# Reshaping a nanobody interface on a DUF2199 protein

A tryptophan in a loop just beyond a helix was the landmark of this site on a DUF2199 domain-containing protein from Bacteroidota. Elsewhere the site combined nonpolar side chains with acidic strands and loops. All structures and binding effects here were computational predictions, with no experimental measurements behind them.

Target sequence: MIEGFTCSRCGEFHEKIPMCFGAEYPDYYFSVSPEERATRIEYLDDLCVVDEEHFFIRARIKIPVIDSDEVFCWNVWTSLSEKNFVRTNVLWNDPKRVNEPAYFGWLQTVLPGYPSTPNIRTMVHTQSVGTIPRVEVIEEGHPLTLEQENGITWERVIELAEIAMHGE

Starting nanobody: EVQLVESGGGLVQPGGSLRLSCTASGMIYDISLMGWYRQAPGNQRELAATILRKTASLYADSVKGRFTISRDKNTVYLQMNSLKPEDTAVYYCHLMDMARGLLRPDYWGQGTQVTVSS

Here is the predicted structure of the unmutated complex.
């Protein structure tokens, strides 16, 4: 159990290390000017469609913490093909959806603490009803891929949390 | 509260056509599924066709090329051509609307009988 820490960026004591951070919108959302968003984008908490042509879903990257049962999480956006996007929506409440194959997608979230993350390759794994999909990062050689495969240290967790909380 | 009002079923000869319509009363998001499931006697209810918004659609293999789904806001239409006896079923309008959180409410119509018989 992590008791708390004094943040190196702000100097304040935080009682817990936040273990999950996220983005509200897919990165592609910001390629559309603010005044055009109402007509070109349909957005709701977990789904985003741009120009009736680009389909995005909220999902989660879990990174194991070395020598612990705990995980560090990023709530992210990933793209899906039109077919897989409709399929995911059809199965939204179906308990059998856990049997779906993984879907290919492009990551749509800038993650602080990593080199360029938008448009790296992912596989999207459908989870049980009530849980957002889990993302497997498959971009060969990318630090995020390696960290998800190998796990990260508690020191790295603190580093990422400080960056995410303070916008390094 | 969302309610679904269906119309368009009936009796038709093989090779004939029918057009189903369904209107959702109440507020729904544009990013929602509306479509049709069907249930023959003794069988489980199965997807026939569904559409997300205006254009992104999914069809059962058994109806591809014969059925066309379309949508105008809160109304969904199913054009059924080249009807076969195996299309005989009760057709239920289905809406799965957006909601906050990870579960969506879904709604069903009362069902309309389609009978394809000589």
């Amino acid at each position: 159990m992590i008791e708390g820490f004094t943040c190196s960026r702000c100097g304040e004591f935080h009682e817990k290390i936040p273990m999950c951070f996220g983005a509200e919108y897919p990165d592609y959302y910001f390629s559309v000017s603010p005044e055009e968003r109402a007509t070109r984008i349909e957005y709701l908490d977990d789904l985003c469609v741009v120009d009736e042509e680009h389909f995005f879903i909220r999902a989660r990257i879990k990174i194991p913490v070395i020598d612990s049962d705990e995980v560090f999480c990023w709530n992210v956006w990933t793209s899906l093909s039109e077919k897989n996007f409709v399929r995911t929506n059809v199965l939204w409440n179906d308990p059998k959806r856990v049997n779906e194959p993984a879907y290919f997608g492009w990551l749509q979230t800038v993650l602080p603490g990593y080199p360029s993350t938008p448009n790296i390759r992912t596989m999207v794994h459908t989870q049980s009803v009530g849980t957002i999909p889990r993302v497997e990062v498959i971009e060969e050689g990318h630090p995020l891929t390696l960290e998800q495969e190998n796990g990260i240290t508690w020191e790295r967790v603190i580093e990422l949390a400080e960056i995410a909380m303070h916008g390094e | 509260e969302v309610q679904l009002v269906e119309s368009g079923g009936g009796l038709v000869q093989p090779g004939g056509s029918l057009r189903l319509s369904c209107t959702a009363s109440g507020m729904i998001y544009d990013i929602s599924l509306m479509g049709w499931y069907r249930q023959a006697p003794g069988n489980q209810r199965e997807l026939a066709a569904t559409i997300l918004r205006k254009t992104a659609s999914l069809y059962a293999d058994s109806v591809k090329g014969r059925f066309t789904i379309s949508r105008d806001k809160n109304t969904v239409y199913l054009q059924m051509n080249s009807l076969k006896p195996e299309d005989t079923a009760v057709y239920y309008c289905h809406l799965m609307d957006m909601a906050r959180g990870l579960l969506r409410p879904d709604y069903w119509g009362q069902g309309t009988q389609v009978t394809v018989s000589s």

Positions are numbered sequentially along each chain, without an antibody numbering scheme. Initially, the nanobody's CDR1 lay across target E42, L44 and L47, CDR2 reached from E52 to the helix carrying F85 and V86, and CDR3 extended from D45 to the tryptophan, W92. Each candidate was made from the running best and compared with it.

## The helix face and the region around target D45

L52I, in CDR2, was predicted to be harmless but brought no gain, and the starting design stayed the running best. Leucine had rested against target F85 and V86; isoleucine kept both and also reached N89. This nonpolar patch apparently accommodated either isomer.

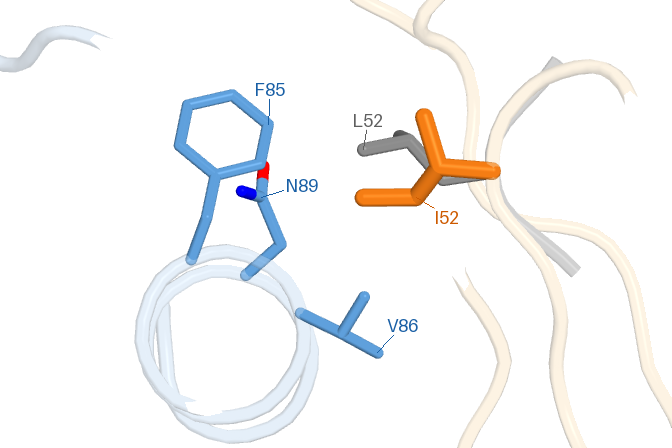
L52I is shown with target F85, V86 and N89, with the old side chain in gray, the new one in orange and target residues in blue. These views use one predicted model apiece and draw its polar contacts as dashes; the description keeps to bonds found in a majority of the models.

R100N, in CDR3, scored above the starting design and became the running best. Arginine had formed a salt bridge with target D45, which asparagine only grazed. Elsewhere, binder K54 met target E52 and the backbone of binder S57 hydrogen-bonded to E82, while I31 and M98 lost some target contacts. The shorter side chain may have let the nanobody settle differently, so a salt bridge was not automatically worth keeping.

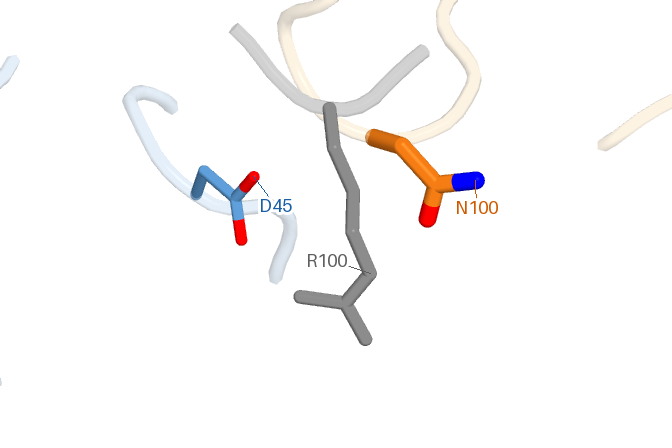
R100N is shown beside target D45.

With A99R, next door in CDR3, the modelled interface improved, and the substitution was carried forward. Alanine had made no consistent contact, and arginine merely brushed target L44. Positive charge might have suited the acidic surroundings, but the contacts did not explain the gain.

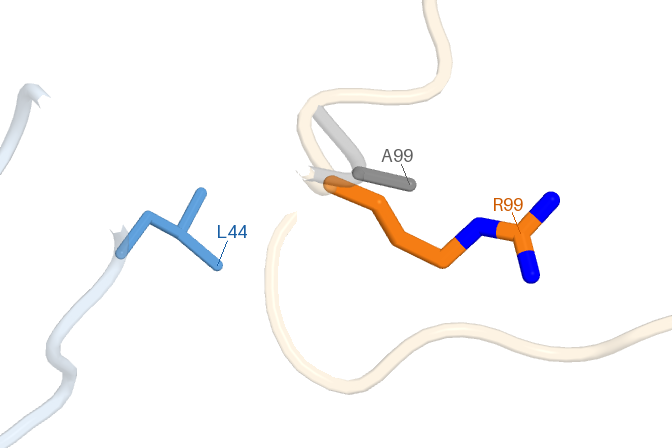
A99R is shown near target L44.

## CDR2 along the helix and CDR3 near the tryptophan

A56E/S57T/L58F, all in CDR2, came out behind in the prediction and was dropped. Binder A56 had fitted against target F55 and E82; glutamate lost F55, touched V86 and brought a like charge close to E82. Threonine 57 lacked the backbone hydrogen bond to E82, and phenylalanine 58 traded V86 for V90 while keeping R87. Charge repulsion was a plausible cause, though the effects could not be separated.

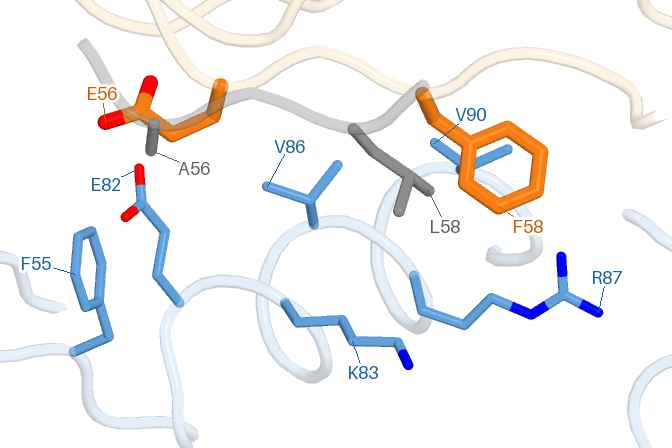
A56E and L58F are shown with target F55, E82, K83, V86, R87 and V90.

M96V, in CDR3, scored far below the running best. Methionine had leaned on target W92, whereas valine had no lasting target contact, and binder R53 also lost its packing against E52. A long, flexible side chain probably reached the indole ring where a short, branched one could not.

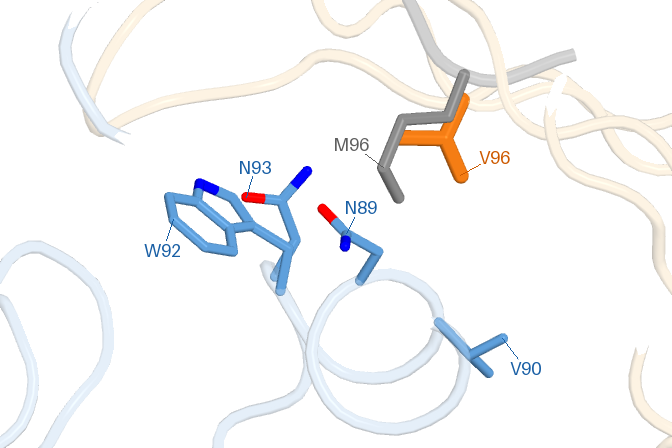
M96V is shown with target N89, V90, W92 and N93.

D106N, also in CDR3, left the prediction essentially unchanged and was not kept. Aspartate and asparagine both just skimmed target N93, suggesting that the negative charge was dispensable.

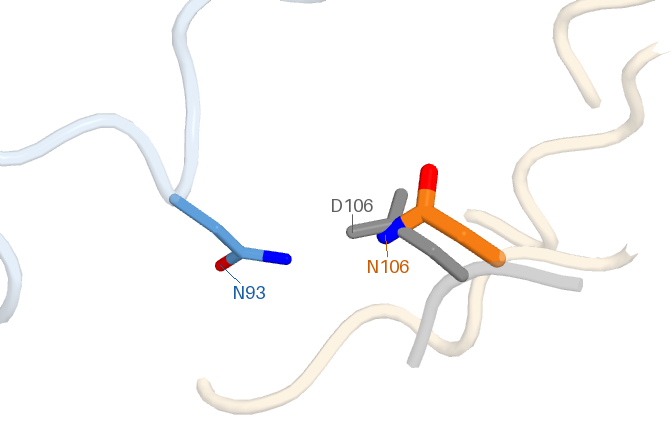
D106N is shown beside target N93.

D106G was predicted to be very harmful. Glycine lost even that faint contact with target N93, and binder S57 lost its bond to E82. So marginal a contact hardly explained the result. Since asparagine was tolerated, glycine may instead have loosened the loop by removing the side chain and freeing the backbone.

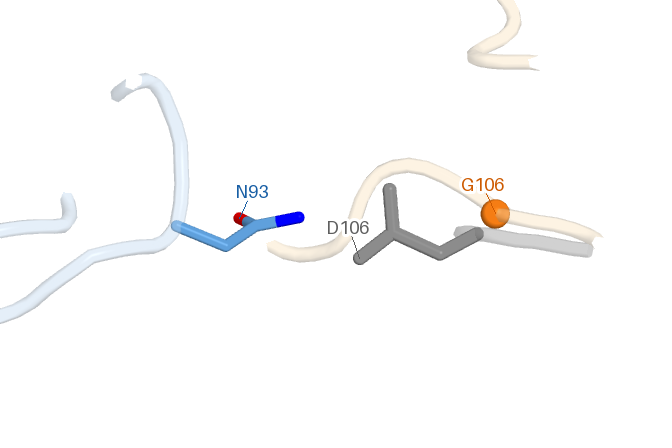
D106G is shown with target N93.

With L58V, in CDR2, the modelled interface deteriorated sharply. Leucine had spanned target V86 and R87, but valine reached only V86. Binder R53 also lost its packing against E52, and S57 its bond to E82. Leucine's shape and reach seemed to matter for seating CDR2 on the helix, beyond simply being nonpolar.

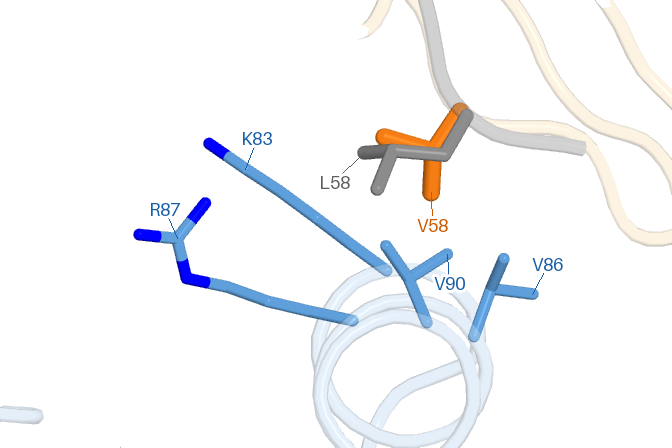
L58V is shown with target K83, V86, R87 and V90.

S57T alone scored level with the running best and was set aside. Threonine preserved the hydrogen bond to target E82, which came from the binder's backbone and needed no serine side chain. This made S57T an unlikely sole cause of the decline with A56E/S57T/L58F.

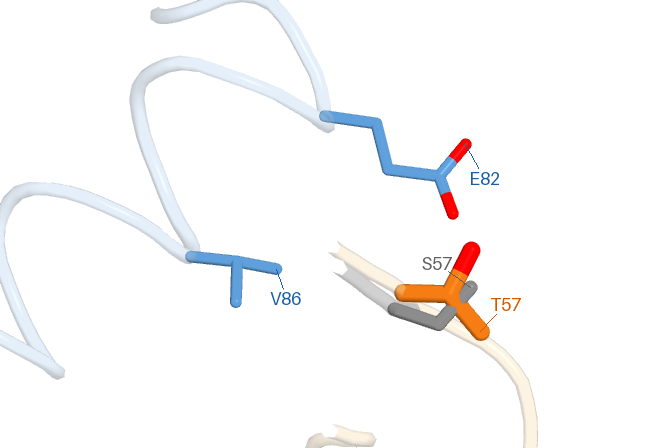
S57T is shown with target E82 and V86.

## The acidic patch and neighboring target L47

D30S/K54R/T55R, spanning CDR1 and CDR2, came out ahead in the prediction and became the running best. Binder D30 had placed its negative charge near target E42; serine offered a hydrogen bond instead. At position 54, lysine's simple contact with target E52 became an arginine salt bridge. Threonine 55 had hardly reached E52 or E82, while arginine lay along E52 and E53 and formed a salt bridge with E53. Each change suited an acidic surface, but none could be credited individually.

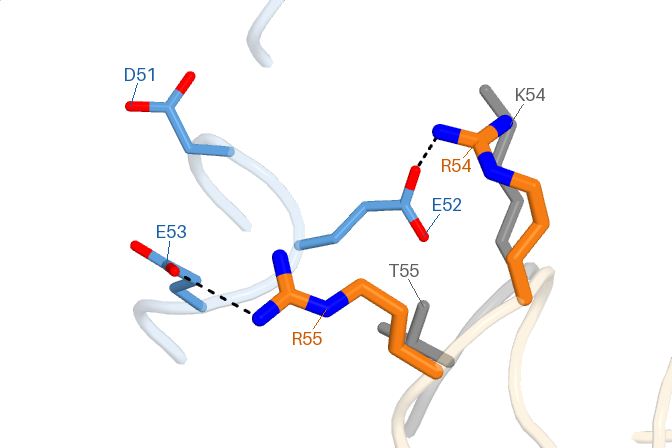
K54R and T55R are shown with target D51, E52 and E53.

M98N, in CDR3, fell far behind in the prediction. Methionine had lain against target L47 and N89, while asparagine touched L44 instead. Binder I31 picked up L47, but R55 exchanged its E53 salt bridge for a hydrogen bond to the E52 backbone, and S57 lost its bond to E82. A short polar amide was probably a poor cover for the target's leucines.

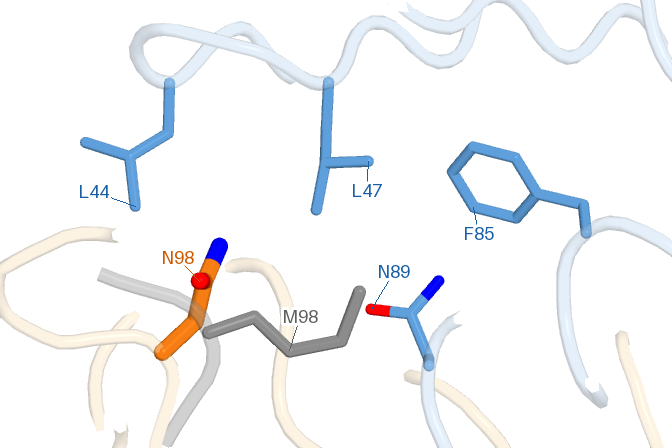
M98N is shown with target L44, L47, F85 and N89.

R54D, in CDR2, also scored far below the running best. The salt bridge with target E52 gave way to two negative charges close together. Binder S57 lost its bond to E82, and a new hydrogen bond from binder Q44 to target K96 did not compensate. With lysine and arginine both accommodated here, the likeliest reading was that this position favored positive over negative charge.

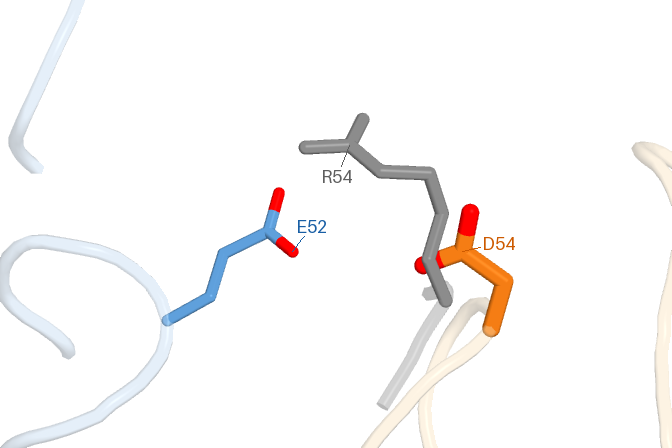
R54D is shown beside target E52.

## CDR3 contacts, the helix and target E42

L102G, in CDR3, was predicted to be harmless, without an advantage, so leucine stayed. It had touched target G130, whereas glycine made a backbone hydrogen bond to W92. The starting design had made that bond with leucine, so it did not require glycine. The side chain appeared to contribute little.

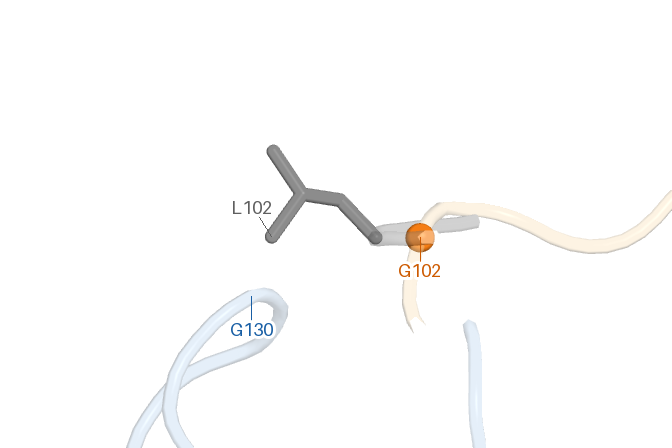
L102G is shown near target G130.

L52I/L58E/D106E, across CDR2 and CDR3, made the modelled interface deteriorate greatly. Isoleucine 52 shifted from target F85 to V86 and N89. Glutamate 58 replaced leucine's packing across K83, V86 and R87 with a salt bridge to R87, and glutamate 106 gained a hydrogen bond to N93. Binder Y29 and L103 picked up target L44 and V129, respectively, while L33 lost N89 and S57 lost its bond to E82. Given the earlier L52I and L58V results, losing L58 was the leading suspect, although D106E was never tested alone.

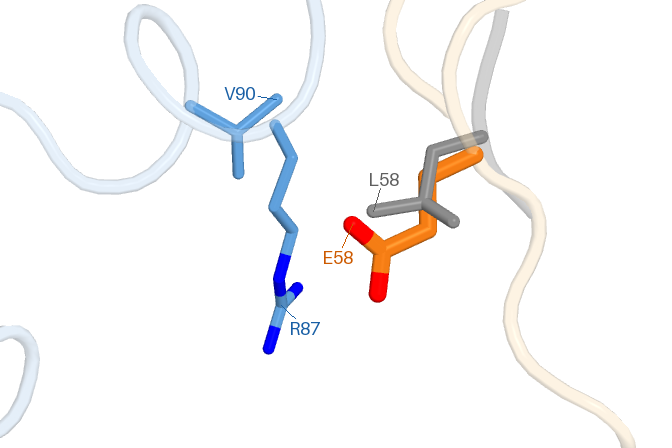
L58E is shown with target R87 and V90, with the old binder laid onto the new pose.

G101V, in CDR3, made no appreciable difference to the prediction and was not retained. Glycine had been at the fringe of target W92, while valine pressed against D45. Binder R54 gained packing against E52, and S30 lost its hydrogen bond to E42. There seemed to be room for valine, but little reward for nonpolar contact with an aspartate.

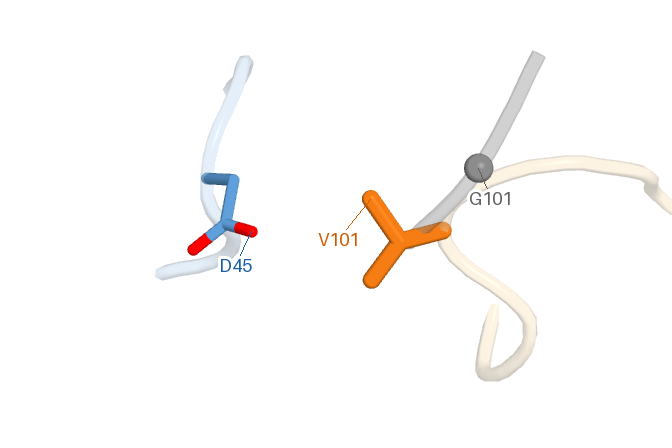
G101V is shown beside target D45.

R53S, in CDR2, scored about even with the running best, which stayed unchanged. Arginine's packing and salt bridge with target E42 became a serine hydrogen bond. Binder L52 and R54 gained packing against N89 and E52, respectively, while S30 lost its bond to E42 and R55 its salt bridge with E53. Target E42 apparently accepted a neutral partner here about as well as a charged one.

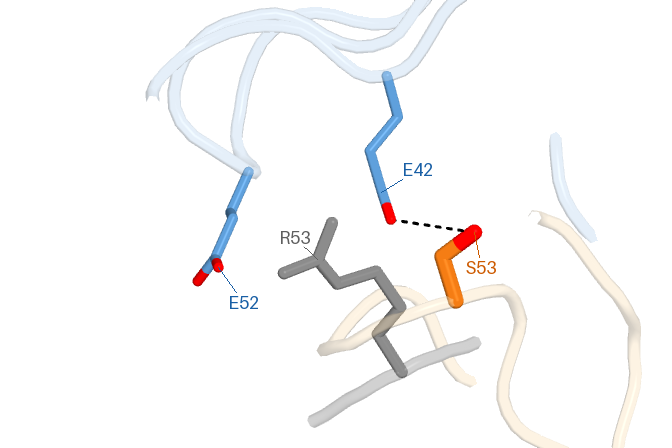
R53S is shown with target E42 and E52.

## The interface as a whole

The best design carried D30S/K54R/T55R/A99R/R100N and scored far above the start, although its interface was predicted with only moderate confidence. In this model, binder N100 hydrogen-bonded to both the side chain and backbone of target D45.

Final nanobody: EVQLVESGGGLVQPGGSLRLSCTASGMIYSISLMGWYRQAPGNQRELAATILRRRASLYADSVKGRFTISRDKNTVYLQMNSLKPEDTAVYYCHLMDMRNGLLRPDYWGQGTQVTVSS

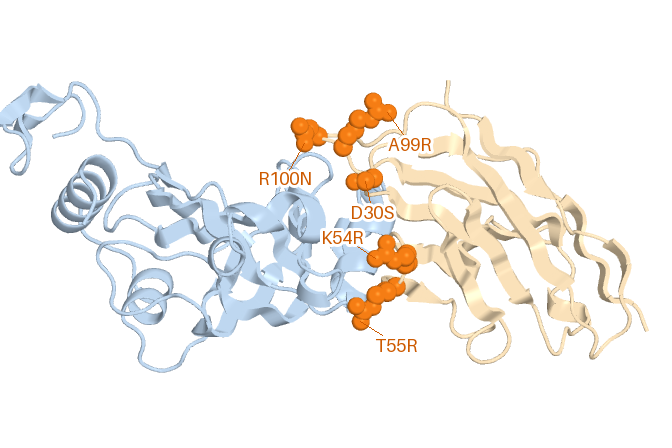
The final complex is shown with the target in pale blue, the binder in pale orange and side chains that differ from the start as orange spheres.

Facing the target's acidic residues, the predictions favored arginines at binder positions 54 and 55 for E52 and E53, together with serine 30 for E42. They also preferred asparagine at 100 beside D45 and, less explicably, arginine at 99. Binder R104 reached target N89, W92 and N93, but its importance went untested.

For the nonpolar surfaces, the predictions favored leucine at binder position 58 on the helix, methionine at 98 against target L47, and methionine at 96, although its W92 contact was not evident in the final model. Binder positions 52, 53, 57, 101 and 102 tolerated the single substitutions tried. The predictions argued against shortening 58, 96 or 98, placing glycine at 106, and bringing negative charge near target E52 or, less certainly, E82.